Substitutions in an antibody Fv against the ALOX15B PLAT domain

The starting design was an antibody Fv with no reliably predicted position on its target, the PLAT domain of the rat polyunsaturated fatty acid lipoxygenase ALOX15B. All structures and effects on binding were computed, not measured.

Target sequence: AKFRVRVSTGEACGAGTWDKVSVSIVGTHGESPLVPLDHLGKEFSAGAEEDFEVTLPQDVGTVLMLRIHKAPPEAPLPLLSFPPDAWYCRWFELEWLPGAALRFPCYQWLEGAGELVLREGAAK

Starting design: VH: QVQLVQSGAEVKKPGSSVKVSCKASGYVPSESYTEWVRQAPGQGLEWMGIIIPYLGYIDYNQRFKGRVTITADESTSTAYMELSSLRSEDTAVYYCARVFVLDDELIALWGQGTLVTVSS VL: DIVMTQTPLSLSVTPGQPASISCRSSQSLLDSYGRNILHWYLQKPGQSPQLLIYEASKRFSGVPDRFSGSGSGTDFTLKISRVEAEDVGVYYCMQGLNRRGTFGQGTKLEIK

Here is the predicted structure of the unmutated complex.
């Protein structure tokens, strides 16, 4: 199955991240493997809304949740280091047909390495 | 060859503000950051602050007590540093420095410096 | 704030002789990637500062191999194996850990 994943990063100080971000899609038929959101160059800058194309090996059925995974980058910033790298994620959006999209609100900081499960929700 | 070009020297009265610009004369990737450093006559280097537009991050040396504002315009590859409520001890050369990686090579550039003189 | 202390503050060196400058930080400059976030700059008379050594021991492009950096954690050293006339200026160490940069006081190197 093929999805367009749109990700919104907040504009607050330090909201962007150099960490690796991956997603798995949880549906009625099961959970997909983790898929890295890393097409070309650097992603997840502050204030960005970015599109990623994700192709799943198996059909997950009706989408229920997203699992977001964040891990340290392979290359840190040159000459500079920060205490624990954080990312302010505003939301994810999945689209598999034009005009058919699910919004997954986040609106929280993902500190350091870790995992988060997002449920579908109405945008507010 | 990328260079950082700063705005020209300024003479200011106490209590006023100054805004120094720092423009890159070539391609700079979005994963860059800019620091501001000043040097009073006969003195050492003093770090003023940093902006990392890609991360939405700005921070300042507490010595300036909120008198410094650093901004960037990515469309023109220009960073700005504004210092308000100027005092005679703010007389200094103000430098910008920009760091990034291009083609796996570290690039660390310094502007030519901007003399700001504060006198009554 | 991290305090950076350089010694000596002034050096007078006969050309061809070695020079050594120490930089000490008030806390460790190692980051979670195992890098020492400590850099050395030279400011020649009338010029902007220029990067010499980054991350304690890595020589910046175009810097002669007579310059070397060493140390880890809190104690760092810049060495010049054979001082030349063009090496005159003020040397600064600088840390880039914890969001805020800090310079040492500077070490003025002169030729005898």
């Amino acid at each position: 199955a093929k999805f367009r994943v749109r990700v919104s990063t907040g504009e607050a100080c330090g909201a962007g991240t150099w960490d690796k971000v991956s997603v798995s899609i949880v549906g009625t038929h099961g959970e997909s493997p983790l898929v890295p959101l890393d097409h070309l160059g650097k992603e997840f800058s502050a204030g960005a809304e970015e599109d990623f194309e994700v192709t799943l090996p198996q059909d997950v059925g009706t989408v229920l949740m997203l699992r977001i995974h964040k891990a340290p980058p392979e290359a840190p910033l040159p000459l500079l280091s920060f205490p624990p790298d954080a990312w302010y994620c505003r939301w994810f959006e999945l689209e598999w047909l034009p005009g058919a999209a699910l919004r997954f609100p986040c609106y929280q900081w993902l500190e350091g390495a870790g995992e988060l499960v997002l449920r579908e929700g109405a945008a507010k | 060859q990328v260079q950082l070009v700063q705005s020209g020297a300024e003479v200011k009265k106490p209590g006023s503000s100054v805004k120094v610009s720092c423009k890159a004369s070539g391609y700079v990737p979005s994963e860059s950051y800019t620091e501001w450093v000043r040097q009073a006559p006969g003195q050492g280097l003093e770090w003023m602050g940093i902006i990392i537009p890609y991360l939405g991050y700005i921070d300042y040396n507490q010595r300036f007590k909120g008198r410094v504002t650093i901004t960037a315009d990515e469309s023109t590859s220009t960073a700005y540093m504004e210092l308000s409520s100027l005092r005679s001890e703010d007389t200094a050369v103000y430098y910008c420095a920009r760091v990034f990686v291009l083609d796996d090579e570290l690039i660390a550039l310094w502007g030519q410096g901007t003399l700001v003189t504060v006198s009554s | 704030d991290i305090v950076m202390t350089q010694t000596p503050l002034s050096l007078s060196v006969t050309p061809g002789q070695p020079a050594s400058i120490s930089c000490r930080s008030s806390q460790s400059l190692l980051d979670s990637y195992g890098r020492n976030i400590l850099h050395w700059y030279l400011q020649k008379p009338g010029q902007s500062p220029q990067l010499l050594i980054y991350e304690a021991s890595k020589r910046f492009s175009g810097v002669p191999d007579r310059f070397s950096g060493s140390g880890s954690g809190t104690d760092f050293t810049l060495k010049i194996s054979r001082v030349e006339a063009e090496d005159v200026g003020v040397y600064y160490c600088m840390q880039g850990l914890n969001r805020r940069g800090t310079f040492g006081q500077g070490t003025k190197l002169e030729i005898k």

HC and LC mark the binder's heavy and light chains, and residues without a chain label belong to the target. Numbering is sequential along each chain.

1. LC Ile37His was computed to be unfavorable. The substitution put a more polar ring in place of an aliphatic side chain in CDR-L1. Neither version could be placed reliably on the target, so no contacts explained the difference, and the starting design was kept.

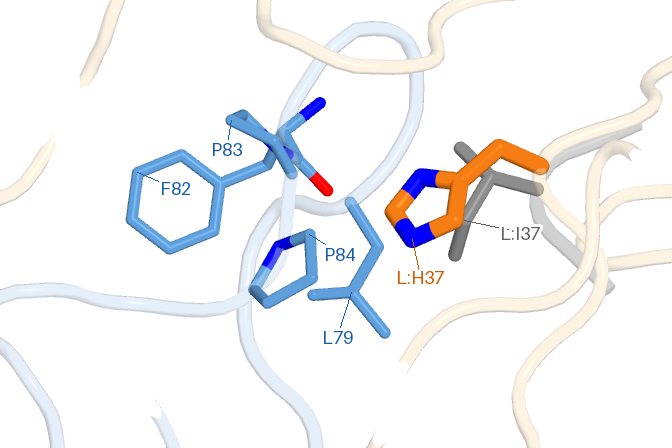
LC Ile37His near Leu79, Phe82, Pro83 and Pro84, with the old binder overlaid on the new pose, the old side chain gray, the new one orange and target residues blue. The close-ups each come from a single predicted structure, whose polar contacts are dashed; some don't hold up in repeat predictions, and the text doesn't count them.

2. HC Tyr54Phe came out as favorable and became the running best. The Fv now had a defined pose, with this CDR-H2 ring against Trp18 and the Lys42–Ser45 loop and its backbone hydrogen-bonded to that of Ala46. Removing the hydroxyl may have helped the ring settle there, though there was no dependable earlier pose for comparison.

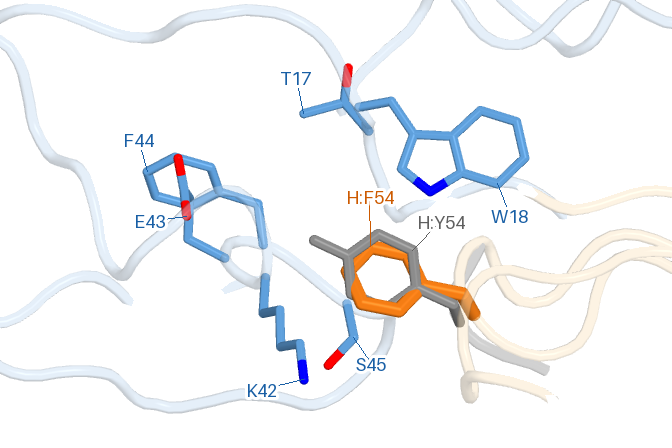
HC Tyr54Phe with Thr17, Trp18 and Lys42–Ser45.

3. LC Tyr33Asn + Gly96Leu + Arg99Gly was computed to be probably unfavorable and was dropped. LC Tyr33 had rested on Phe82, whereas the asparagine only grazed Pro76. LC Leu96 reached Leu80, LC Gly99 lost the arginine's contact with Pro83, and both formed backbone hydrogen bonds with Ser81. The pose shifted, taking HC Phe54 off Trp18 and Lys42, so lost aromatic packing may have outweighed the gains.

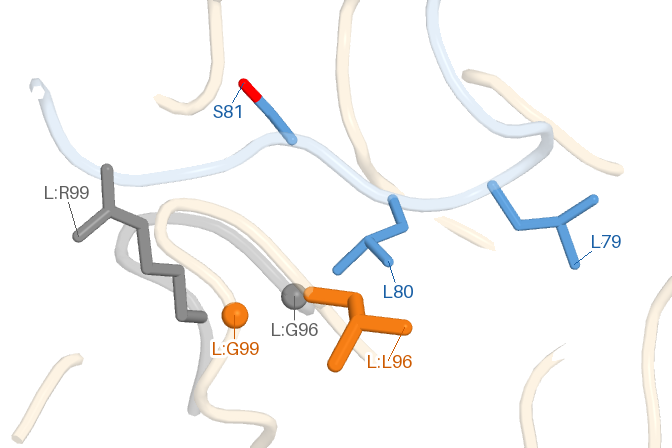
LC Arg99Gly and Gly96Leu beside Leu79–Ser81, with the old binder overlaid on the new pose.

4. For HC Ile50His + LC Gly96Trp, the prediction was unfavorable. HC Ile50 had made no consistent target contact, and LC Gly96 had only brushed Leu80 and Ser81. The mutant had no dependable pose. An indole may have been too large so near that loop, but its effect could not be separated from the histidine's.

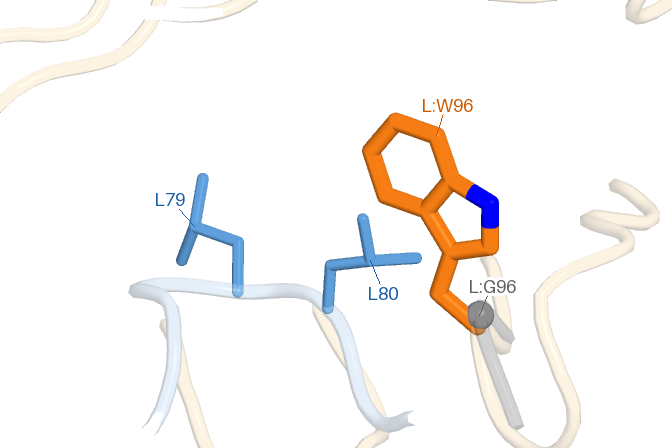
LC Gly96Trp near Leu79 and Leu80, with the old binder superposed on the new pose.

5. HC Ser30Lys + HC Phe54Tyr + LC Arg99Ala was computed to be strongly favorable, and all three were carried forward. In CDR-L3, the alanine kept the arginine's contact with Pro83 and added packing and a backbone hydrogen bond with Phe82. The restored HC Tyr54 hydrogen-bonded to Glu43, while HC Lys30 merely grazed Gly41. HC Tyr33 also traded its hydrogen bond to the Pro78 backbone for one to that of Ser81. The smaller side chain at LC 99 plausibly let the target loop seat more closely, although no substitution was tested alone.

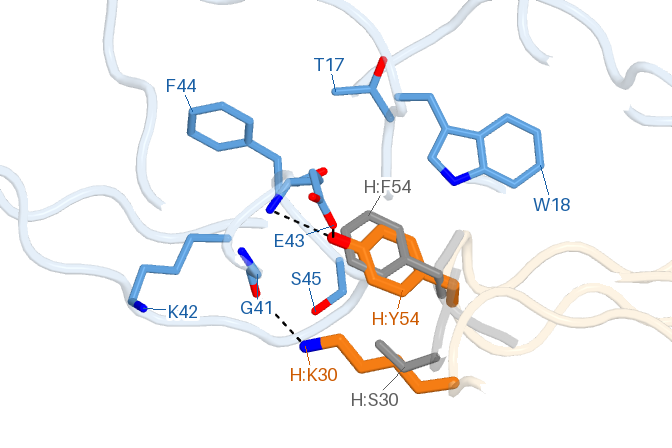
HC Phe54Tyr and Ser30Lys with Thr17, Trp18 and Gly41–Ser45.

6. A strongly unfavorable result followed for HC Ile52Leu + HC Leu106Tyr + LC Ala99Tyr. In the running best, HC Ile52 lay against Trp18 and Pro83, HC Leu106 against Leu80, and LC Ala99 against Phe82 and Pro83. The mutant could no longer be placed with confidence, perhaps because the tyrosines crowded these nonpolar contacts.

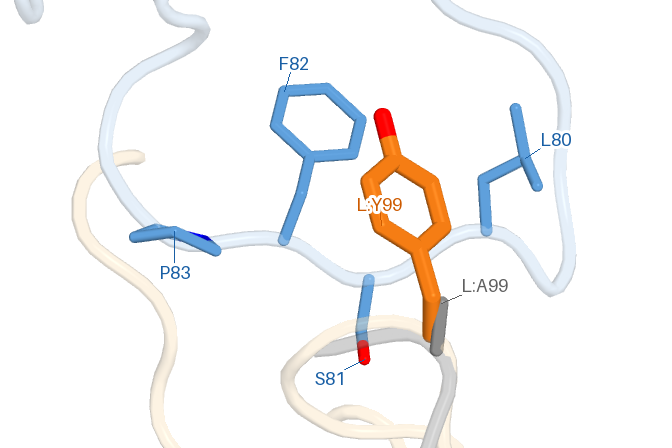
LC Ala99Tyr beside Leu80–Pro83.

7. HC Tyr33Phe was computed to be unfavorable. The CDR-H1 ring still lay against Leu79 and Ser81, but its hydrogen bonds to the Leu80 and Ser81 backbone were gone, and CDR-H2 contacts rearranged. Since only the hydroxyl had been removed, its hold on the target backbone seemed to supply something that packing alone could not.

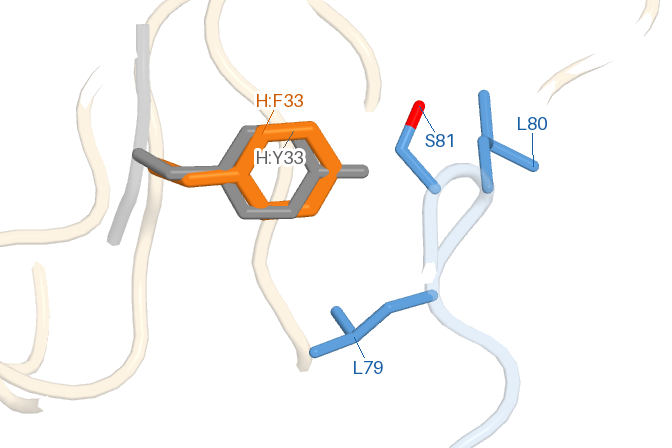
HC Tyr33Phe with Leu79, Leu80 and Ser81.

8. The combination HC Tyr33Thr + LC Tyr33Met + LC Ala99Phe was predicted to be highly unfavorable. The threonine hydrogen-bonded to the Pro78 backbone in place of Leu80 and Ser81. The methionine touched Pro72, giving up a hydrogen bond to the Pro73 backbone and packing on Ala75 and Pro76. LC Phe99 lay on Pro83 and Pro84 but left Phe82. The cost was probably spread across these losses along one long target loop.

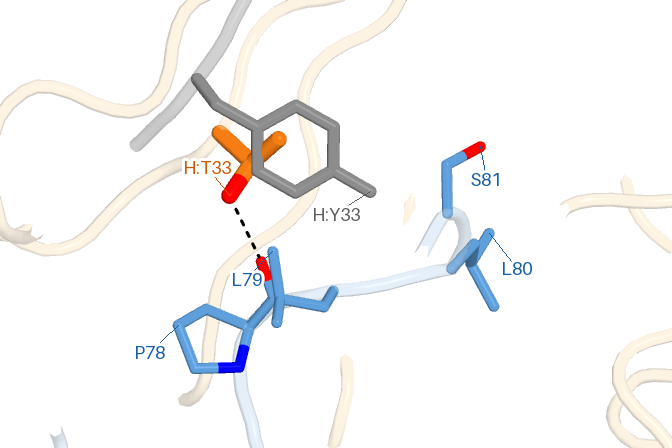
HC Tyr33Thr beside Pro78–Ser81.

9. LC Tyr33Glu + Ala99Ile was also computed to be strongly unfavorable, and no reliable pose remained. A carboxylate would be a poor substitute for a ring lying on Ala75 and Pro76, and a branched isoleucine might not fit where alanine had met Phe82 and Pro83. Either could have been responsible.

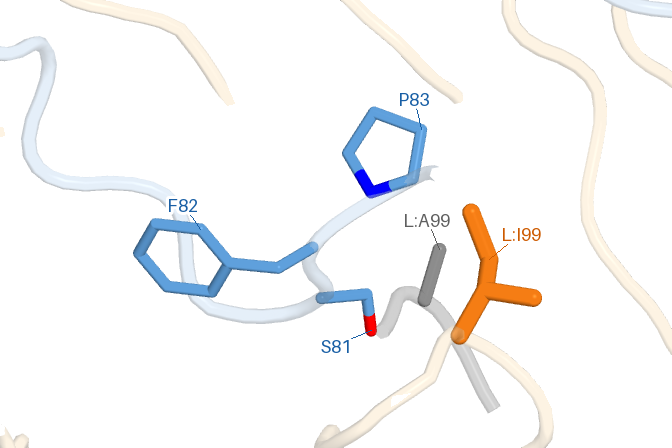
LC Ala99Ile near Ser81, Phe82 and Pro83.

10. With HC Tyr57His + LC Tyr33Phe, the computed effect was very unfavorable. The histidine kept Pro83 but exchanged Gly14 and Pro84 for Trp18. The phenylalanine contacted Glu74, Pro76 and Phe82 but could not hydrogen-bond to Pro73. The Fv moved, and HC Tyr33 slipped from the Leu80 and Ser81 backbone to that of Pro78, suggesting that one or both replaced tyrosines had helped set the pose.

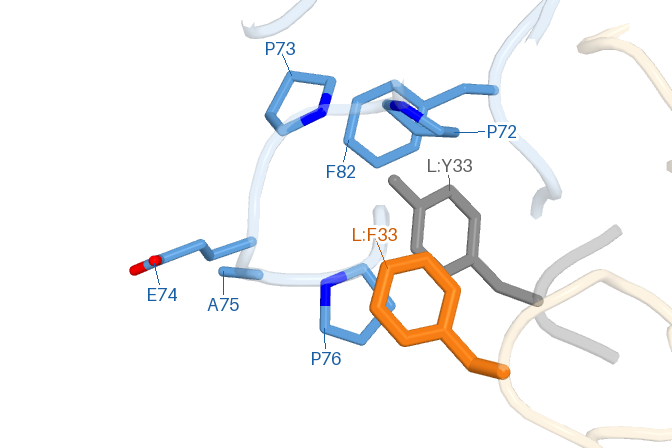
LC Tyr33Phe with Pro72–Pro76 and Phe82.

11. On its own, LC Gly96Ser was computed to be strongly unfavorable. The glycine had formed a backbone hydrogen bond with Phe82, whereas serine bonded to the Ser81 backbone and touched Leu80. The pose shifted, and HC Tyr33 again lost its hydrogen bonds to Leu80 and Ser81. Even a small side chain here appeared to put the target loop out of register.

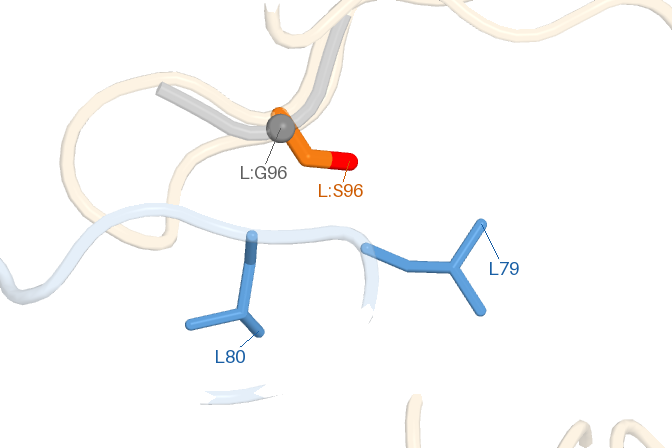
LC Gly96Ser beside Leu79 and Leu80, with the old binder overlaid on the new pose.

12. LC Gly96Leu likewise came out as strongly unfavorable. Its backbone partner switched from Phe82 to Ser81, HC Tyr33 was displaced, and new packing against Leu80 did not compensate. With polar and hydrophobic replacements behaving alike, the position seemed to need glycine's small size or backbone freedom.

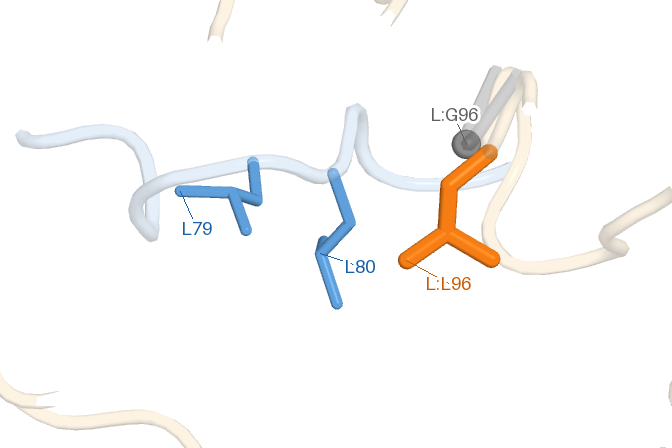
LC Gly96Leu near Leu79 and Leu80, with the old binder superposed on the new pose.

13. HC Ile52Val was computed to be roughly neutral, and the running best kept its isoleucine. The shorter side chain held Trp18 but no longer reached Pro83. LC Asn98 and LC Ala99 lost their backbone hydrogen bonds with Phe82, while HC Lys30 gained contact with Glu43 and HC Val101 with Leu79. Either the losses mattered little or the gains offset them.

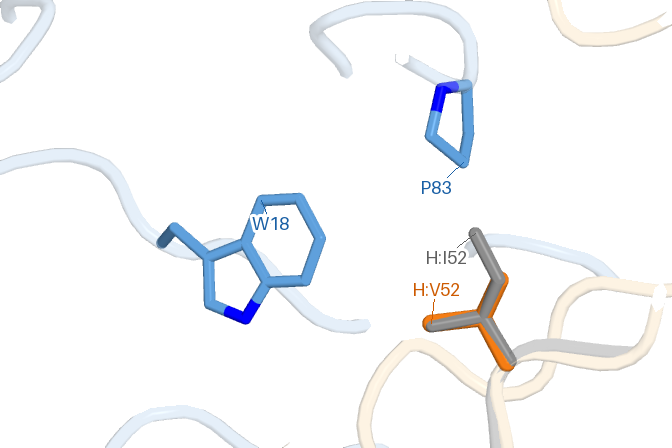
HC Ile52Val with Trp18 and Pro83.

14. HC Tyr54Phe + LC Asn98Gly was predicted to be slightly favorable and became the running best. The phenylalanine gave up the hydrogen bond to Glu43 but added packing against Lys42 and Phe44. LC Gly98 only brushed Phe82, where asparagine had made a backbone hydrogen bond. Broader ring packing may have narrowly repaid these losses, though the glycine could also have contributed.

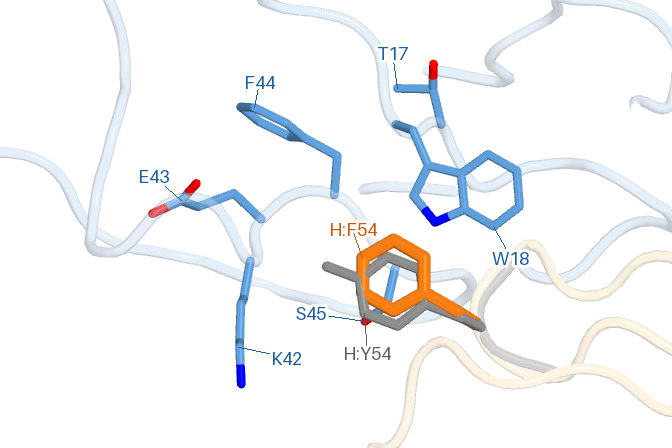
HC Tyr54Phe beside Thr17, Trp18 and Lys42–Ser45.

15. For LC Arg35Val, the computed outcome was strongly unfavorable. The CDR-L1 arginine had lain against Pro76 and Phe82 and hydrogen-bonded to the Leu77 backbone. Valine, short and nonpolar, made no lasting contact. The pose changed and HC Tyr33 lost its hydrogen bonds to Leu80 and Ser81, so the arginine had probably braced the loop in place.

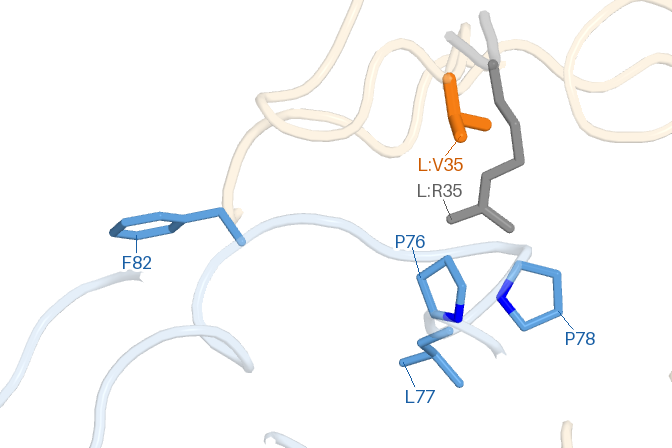
LC Arg35Val with Pro76–Pro78 and Phe82.

16. HC Phe54Gly + LC Tyr33Arg was computed to be highly unfavorable. Glycine only skimmed Trp18 and Ser45 where the ring had packed broadly, and neighboring HC Leu55 lost its backbone hydrogen bond with Ala15. The arginine left Pro73 and Pro76 for Pro72 and salt bridges with Asp19 and Asp85. These charge pairs apparently could not make up for removing the aromatic rings.

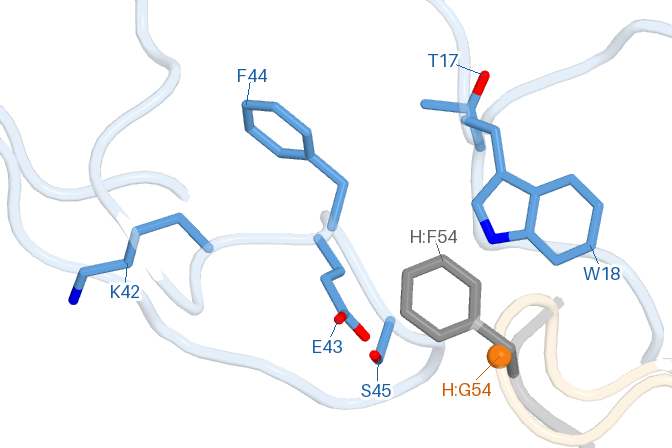
HC Phe54Gly near Thr17, Trp18 and Lys42–Ser45.

The best design overall was mutant 14, which differed from the start by HC Ser30Lys + HC Tyr54Phe + LC Asn98Gly + LC Arg99Ala. It was computed to be far more favorable than the starting design, with moderate confidence in the predicted interface.

Final design: VH: QVQLVQSGAEVKKPGSSVKVSCKASGYVPKESYTEWVRQAPGQGLEWMGIIIPFLGYIDYNQRFKGRVTITADESTSTAYMELSSLRSEDTAVYYCARVFVLDDELIALWGQGTLVTVSS VL: DIVMTQTPLSLSVTPGQPASISCRSSQSLLDSYGRNILHWYLQKPGQSPQLLIYEASKRFSGVPDRFSGSGSGTDFTLKISRVEAEDVGVYYCMQGLGARGTFGQGTKLEIK

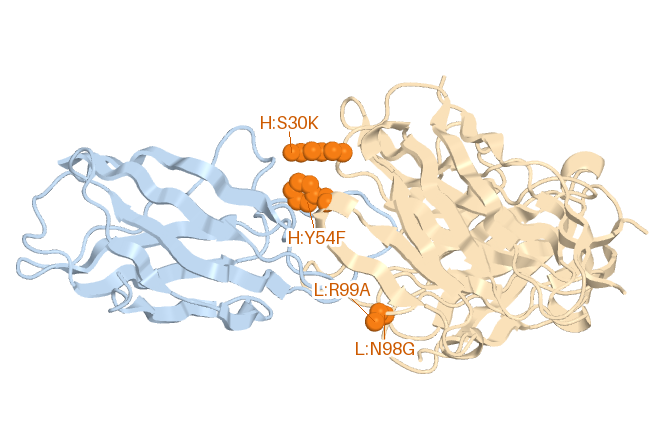
The whole final complex, with the target pale blue, the binder pale orange and side chains that differ from the start as orange spheres.

The predictions favored a binder that held the target's Pro72–Pro84 loop by its backbone while covering its nonpolar side chains. That meant tyrosine at HC 33 for the Leu80 and Ser81 backbone, arginine at LC 35 for Pro76, Leu77 and Phe82, and glycine at LC 96. Tyrosines at LC 33 and HC 57 and a small alanine at LC 99 also seemed preferred, though they were only changed in combinations. Leu80 was surrounded by HC Val99, HC Leu106, LC His39, LC Leu51 and LC Tyr54, most of them untested.

On the neighboring loops, the predictions favored an aromatic ring at HC 54 against Trp18 and Lys42–Ser45, with phenylalanine perhaps ahead of tyrosine, and either isoleucine or valine at HC 52. HC Leu55 and HC Gly56 added backbone hydrogen bonds along Gly14–Gly16. The changes to avoid, as modelled, were adding a side chain at LC 96, removing the HC Tyr33 hydroxyl, replacing LC Arg35 with a short nonpolar residue and, probably, adding bulk at LC 99. New contacts did not compensate when the long loop slipped out of register.